A tryptophan on one of the target's strands was the most distinctive residue of this site, offering a broad aromatic face beside a methionine, amid arginines and aspartate-rich loops. The target was a regulatory protein from Actinomycetota, possibly a single domain of it, and the binder was an antibody Fv. All structures and outcomes here were predicted by a model, and none was measured experimentally.

Target sequence: MRLPIETSNLTFIVVAPPQPVLDFDSKQPRVDANGQPIFTFGVVALGSEGADIINVKVSTEPKGLVLGGQVKVAGLVATTWAMGDRNGVSFRAERVEVLSGPATKAPVAA

Starting design: VH: QITLKESGPTLVKPTQTLTLTCTVSGFSLTGHDVNWIRQPPGKALEWLGVIYAGGSTDYNAAFMSRLTITKDNSKNQVVLTMNNMDPVDTATYYCARGIKLDYIFSFQYWGQGTLVTVSS VL: DIQMTQSPSSLSASVGDRVTITCKASQDIESFLAWYQQKPGKAPKLLIYDAEYLSTGVPDRFSGSGYGTDFTFTISSLQPEDIATYFCQQSYELPFTFGQGTKLEIK

Modelled complex:
Amino acid sequence: MRLPIETSNLTFIVVAPPQPVLDFDSKQPRVDANGQPIFTFGVVALGSEGADIINVKVSTEPKGLVLGGQVKVAGLVATTWAMGDRNGVSFRAERVEVLSGPATKAPVAA
Amino acid sequence: QITLKESGPTLVKPTQTLTLTCTVSGFSLTGHDVNWIRQPPGKALEWLGVIYAGGSTDYNAAFMSRLTITKDNSKNQVVLTMNNMDPVDTATYYCARGIKLDYIFSFQYWGQGTLVTVSS
Amino acid sequence: DIQMTQSPSSLSASVGDRVTITCKASQDIESFLAWYQQKPGKAPKLLIYDAEYLSTGVPDRFSGSGYGTDFTFTISSLQPEDIATYFCQQSYELPFTFGQGTKLEIK
């Protein structure tokens, strides 16, 4: 089930820098419907009810995403899935924009 | 290189038990699910069942009373057993592995298939 | 079980033509749909997954679109090597089910 996420009340902080989504076997970049490479990055989504760590996929490499930086995630959609004894949630965004970051150099490690 | 190959008898008499072996290479059975799918001549593909990486199974309800899928991870083998074969079970039998992605259950790798004929 | 109905059942087109095949699901399957190419005597080849994404190594003349129950598969410029039967498959729920296929020929 695809679930659009209302993001106006959420704050997103980068916790994993962008990496290309690779086919597991061939190691070739996966592409979207327009042939553009898909990237994944990790954020914490901070809301009034708490925080969630999610990995978000976006078409075309996002620039300027650094650990601890704040971003806007536009057009965020969750896809819930279940098959057999496995299940999960996958996230995709239309766009990601850098808002600000802490005055740090990389990395803000855990 | 990822491969799957079906082996077993190509002619089976009605009421007999079919046993097919899928031998895999280039990936581990502990990390991937393997599906069995058949195609009767001139007809659509029919999904038979899956054995998951962890060893549990799911079967198509139409076949589950006579279908068993097992595997031996160390031998890279997945075995389909289908009891009480009937001439309508004549088909090409495939084993297949999906794309390794969370919610994607599409079959990226297929064996060449083996035609099993059920007749007297 | 979810039934997948393809249209047309067969199609004849010329090299360079745009070809469109449709697939309808008997219930809402969101985007959990794949398209396969199958040549005579061969196993199916995955072309499109999740309704719109190209499988690795598939030429970009192939495309897919749709959501819910109605799905479209397109070849933007037909090539001689595209002679095959094309199937859709839903992966929304078990058992996985396939369309009956569309046989594509070059005239």

Binder residues are marked HC (heavy chain) or LC (light chain) and numbered sequentially along each chain. Unmarked residues belong to the target, including that tryptophan, W81.

## Design 1: HC Y103→A

In CDR-H3, HC Y103 lay against W81 and S90. With alanine there, the design ranked worse than the start. The model could not place the binder reliably, perhaps because a methyl group covered too little of W81.

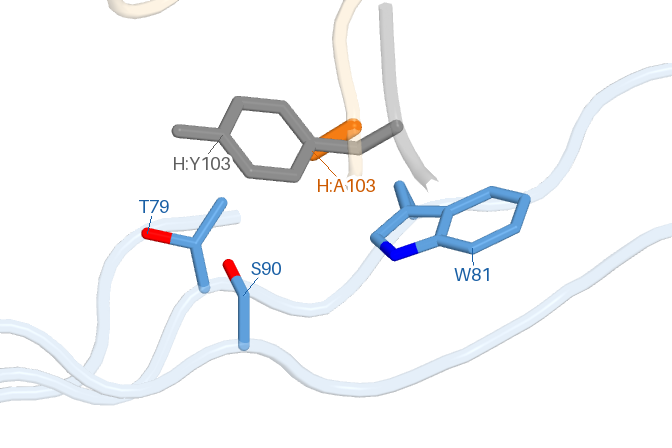
HC Y103→A, with the old side chain in gray, the new one in orange, and target T79, W81 and S90 in blue. Here and below, any dashes link polar atoms that lie close in one sampled model; the text counts only contacts that most of the models share.

## Design 2: HC K100→P

Proline replaced HC K100, which rested on F24. The predicted effect was negative, and no dependable pose emerged. Lost packing or a constrained CDR-H3 backbone could have been responsible.

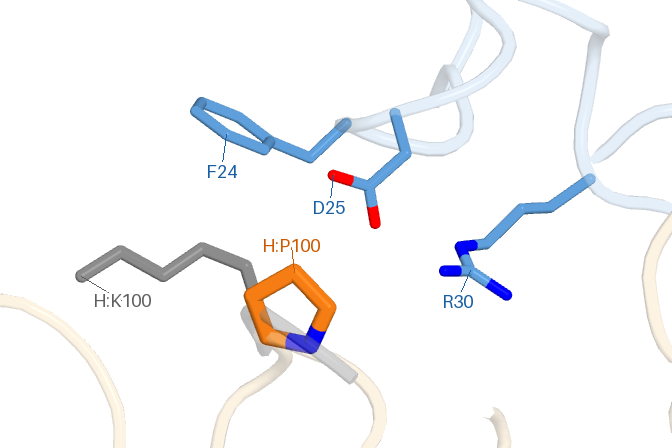
HC K100→P near target F24, D25 and R30.

## Design 3: LC S31→G

In CDR-L1, LC S31 hydrogen-bonded to R2. Glycine ranked about the same and was not kept. It only grazed R2, suggesting that the bond contributed little.

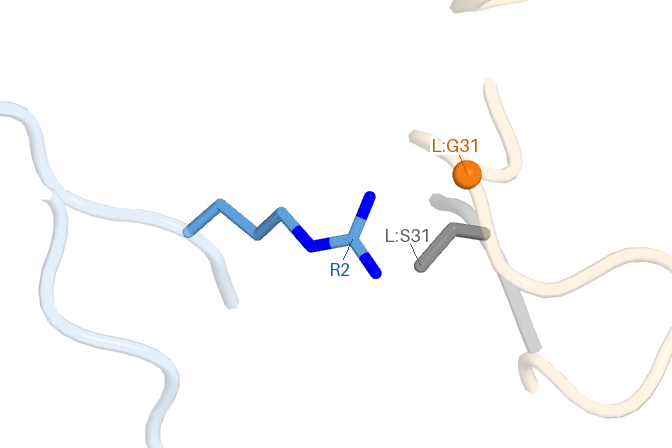
LC S31→G beside target R2.

## Design 4: HC Y103→P

The tyrosine against W81 and S90 became proline. The ranking was essentially unchanged, and the start remained the current lead. Proline still met W81, while HC D102 gained a salt bridge to R86. Ring packing and the new charge pair may together have made up for the tyrosine.

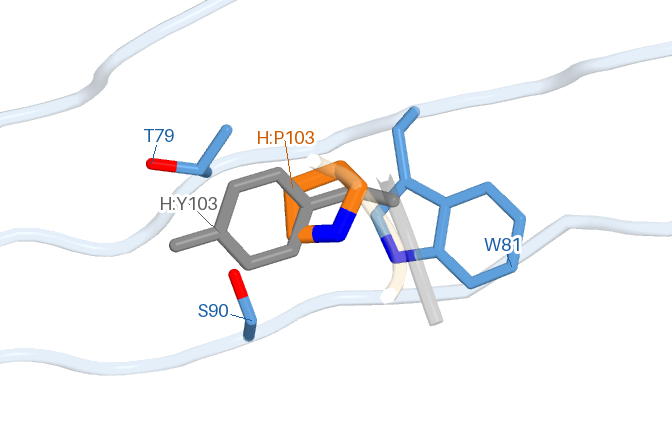
HC Y103→P with target T79, W81 and S90.

## Design 5: HC Y103→T

Threonine was next to replace the tyrosine over W81 and S90. This design was predicted to bind more weakly, and its placement was uncertain. Like alanine, threonine lacked a ring, which may have been what suited W81.

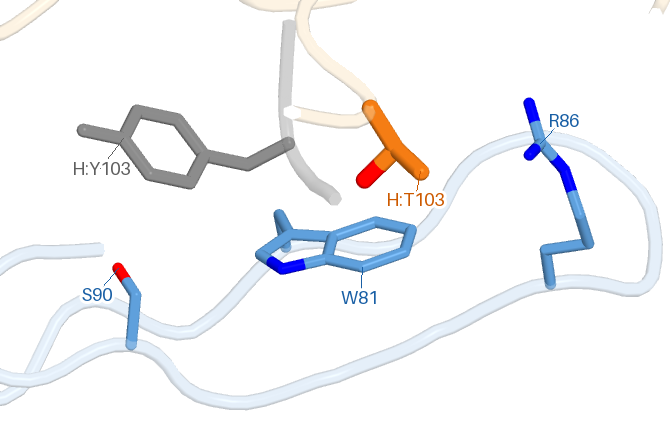
HC Y103→T among target W81, R86 and S90.

## Design 6: HC Y52→W

In CDR-H2, HC Y52 sat against G84. Tryptophan ranked better, and this design became the current lead. The larger ring reached M83 as well as G84. That added nonpolar contact probably outweighed a new close approach between the like charges of HC K100 and target R86.

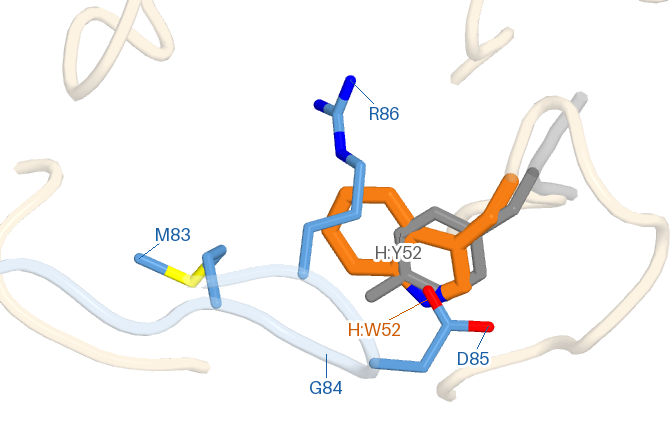
HC Y52→W beside target M83, G84, D85 and R86.

## Design 7: HC W52→F and LC L94→D

HC W52 covered M83 and G84, and LC L94 in CDR-L3 also touched M83. The paired substitutions ranked far worse than the current lead, leaving no trustworthy pose. A smaller ring and a charge beside methionine were both plausible causes, but their effects could not be separated.

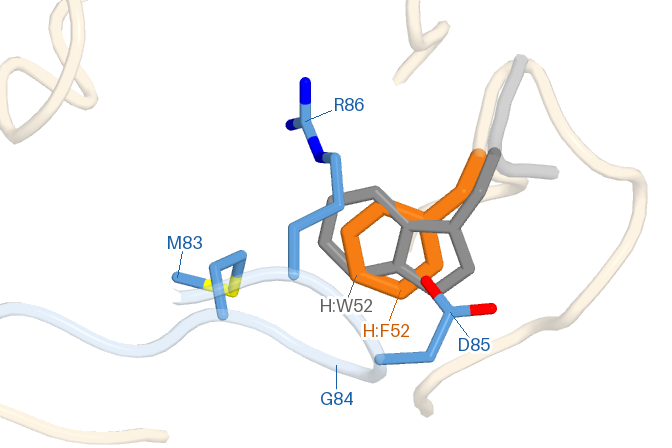
HC W52→F with target M83, G84, D85 and R86.

## Design 8: HC D102→H

In the current lead, HC D102 of CDR-H3 formed a salt bridge with K57 and leaned on W81. Histidine made the design less likely to bind, by the model. The W81 contact survived but the salt bridge did not, suggesting that the negative charge mattered.

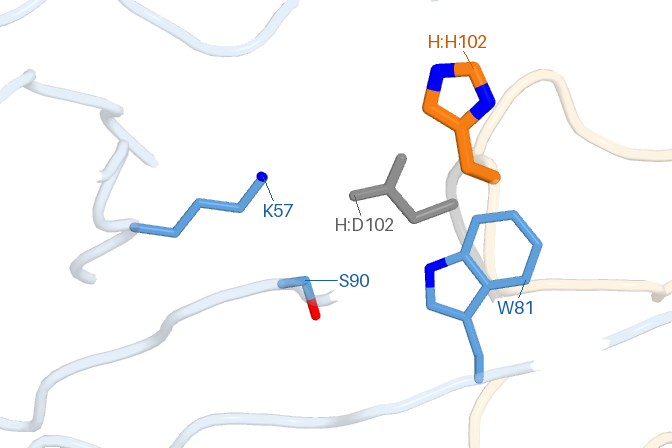
HC D102→H near target K57, W81 and S90.

## Design 9: LC S55→E

LC S55 in CDR-L2 had no consistent contact with the target. The glutamate design was predicted to bind far more tightly and became the current lead, retaining HC W52.

The new carboxylate formed a salt bridge with R30, the likely source of the gain, despite lying near the similarly charged D23. Elsewhere, LC Y49 settled against R30 and HC Q108 gained a hydrogen bond to D23, while HC Y109 lost its bond to D25.

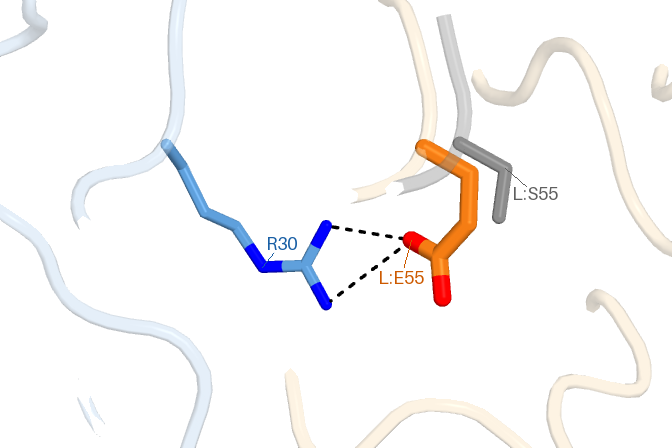
LC S55→E beside target R30.

## Design 10: LC E30→S and LC Y53→T

LC E30 touched M1 and hydrogen-bonded to its backbone. LC Y53 lay across D32, I38 and R92, hydrogen-bonding to the arginine. The predicted effect of replacing both was strongly negative. The serine merely brushed R2, and the threonine V31. Both seemed too short to reach the former partners, though neither could be blamed alone.

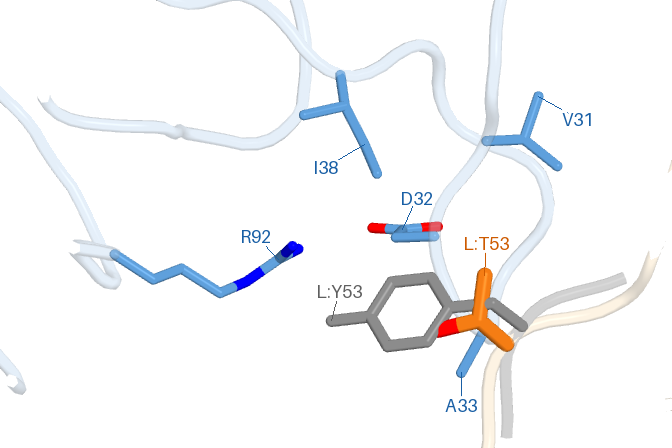
LC Y53→T with target V31, D32, A33, I38 and R92.

## Design 11: HC I99→P

HC I99 in CDR-H3 made only glancing contact with R30. Proline ranked level with the current lead and was not adopted. It skimmed F24 and R30. HC L101 also met R30 and HC Y109 regained its bond to D25, but these contacts brought no evident benefit.

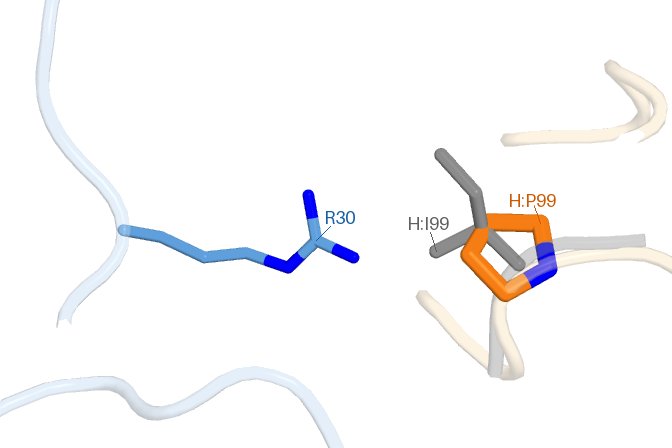
HC I99→P near target R30.

## Design 12: HC H32→V and LC Y49→E

HC H32 in CDR-H1 rested on F24, while framework residue LC Y49 lay against R30 and hydrogen-bonded to it. By the model, the substituted design was far less likely to bind. Valine lost steady contact with the target, and glutamate formed a salt bridge with R30. The charge pair apparently could not repay the packing lost at one or both positions.

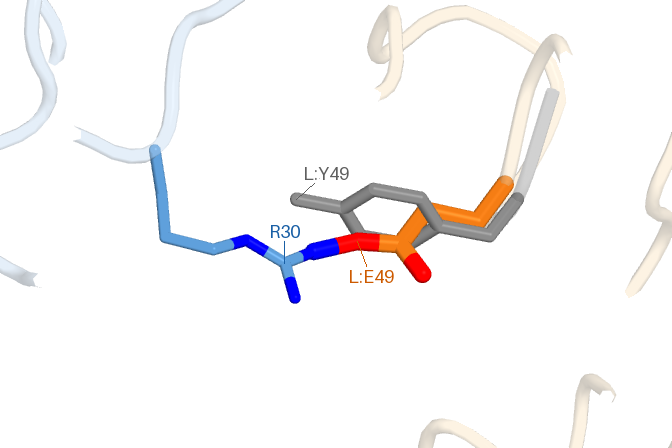
LC Y49→E beside target R30.

## Design 13: LC S31→G

Glycine again replaced the serine hydrogen-bonded to R2, now alongside HC W52 and LC E55. The predicted effect was neutral, and serine stayed. Glycine made no lasting contact, again suggesting a dispensable bond.

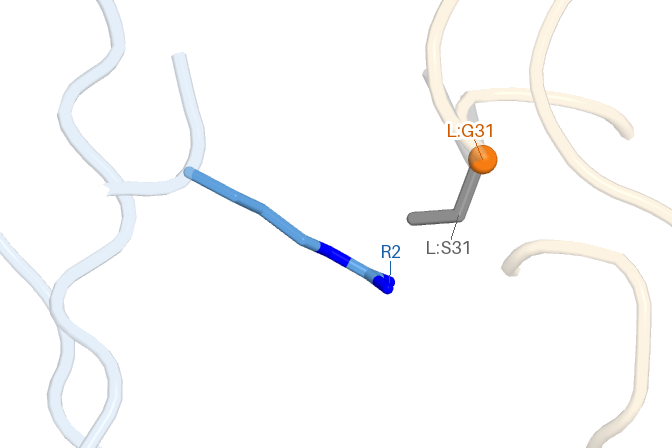
LC S31→G with target R2.

## Design 14: HC Q108→R

HC Q108 in CDR-H3 hydrogen-bonded to D23. Arginine ranked worse. It formed salt bridges with D23 and D25, but LC E55 lost its bridge to R30, LC Y49 its packing against R30, and LC Y53 its contact with I38. The local gain probably cost more in the neighboring light-chain interface.

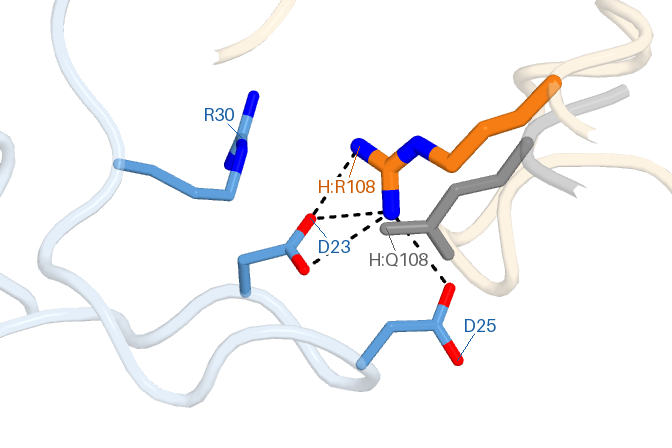
HC Q108→R among target D23, D25 and R30.

## Design 15: LC F32→R and LC T56→V

LC F32 in CDR-L1 touched T79, and LC T56 in CDR-L2 touched Q28. With both substitutions, the design was predicted to bind more tightly and became the current lead. Arginine hydrogen-bonded to the T80 backbone, while valine nestled against D23, Q28 and R30. The new bond, the wider packing or both could have explained the gain.

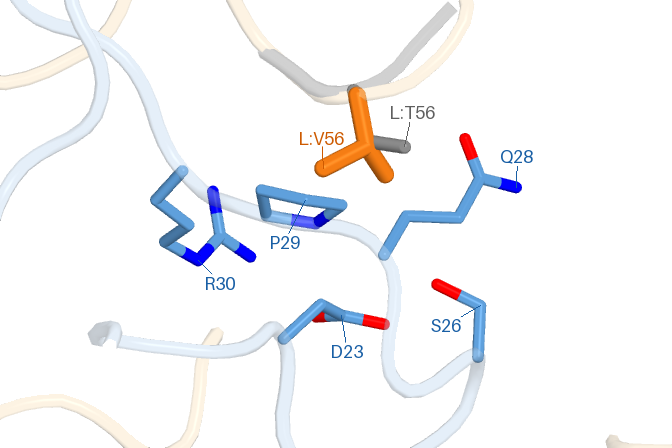
LC T56→V with target D23, S26, Q28, P29 and R30.

## Design 16: HC F105→W

HC F105 in CDR-H3 spanned W81 and M83. Tryptophan left the ranking about where it was and was not kept. It touched the same residues, while HC D102 exchanged its K57 salt bridge for contact with W81 and HC L101 met R30. Gains and losses may have canceled.

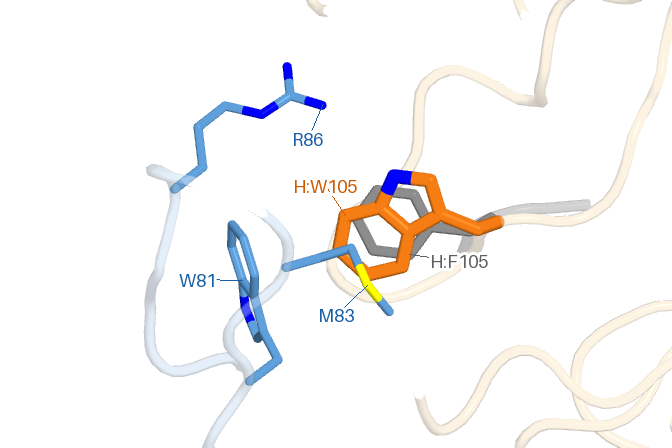
HC F105→W near target W81, M83 and R86.

## What the predictions favored

Design 15 was best overall, carrying HC Y52→W, LC F32→R, LC S55→E and LC T56→V. It ranked far better than the start, and its interface was predicted with confidence.

Final design: VH: QITLKESGPTLVKPTQTLTLTCTVSGFSLTGHDVNWIRQPPGKALEWLGVIWAGGSTDYNAAFMSRLTITKDNSKNQVVLTMNNMDPVDTATYYCARGIKLDYIFSFQYWGQGTLVTVSS VL: DIQMTQSPSSLSASVGDRVTITCKASQDIESRLAWYQQKPGKAPKLLIYDAEYLEVGVPDRFSGSGYGTDFTFTISSLQPEDIATYFCQQSYELPFTFGQGTKLEIK

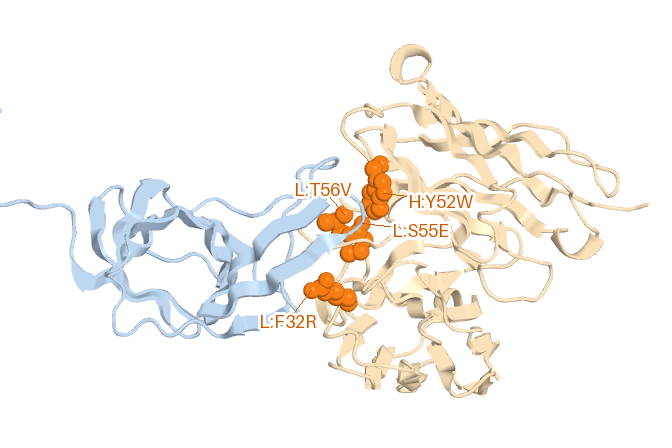
The whole final complex, with the target in pale blue, the binder in pale orange, and side chains that differ from the start as orange spheres.

Around W81 and M83, the predictions favored nonpolar cover: tryptophan at HC 52, tyrosine or proline at HC 103, and an aromatic ring at HC 105, supported by LC L94 and LC F96. They favored acids at LC 55 and HC 102, facing R30 and K57. Arginine at LC 32 and valine at LC 56 were favored as a pair, and the best design kept rings at HC 32, LC 49 and LC 53, against F24, R30 and I38 respectively.

The predictions argued against alanine or threonine at HC 103, proline at HC 100, and histidine at HC 102. They also disfavored paired substitutions that shrank packing side chains, and new salt bridges that came at the expense of existing contacts around R30.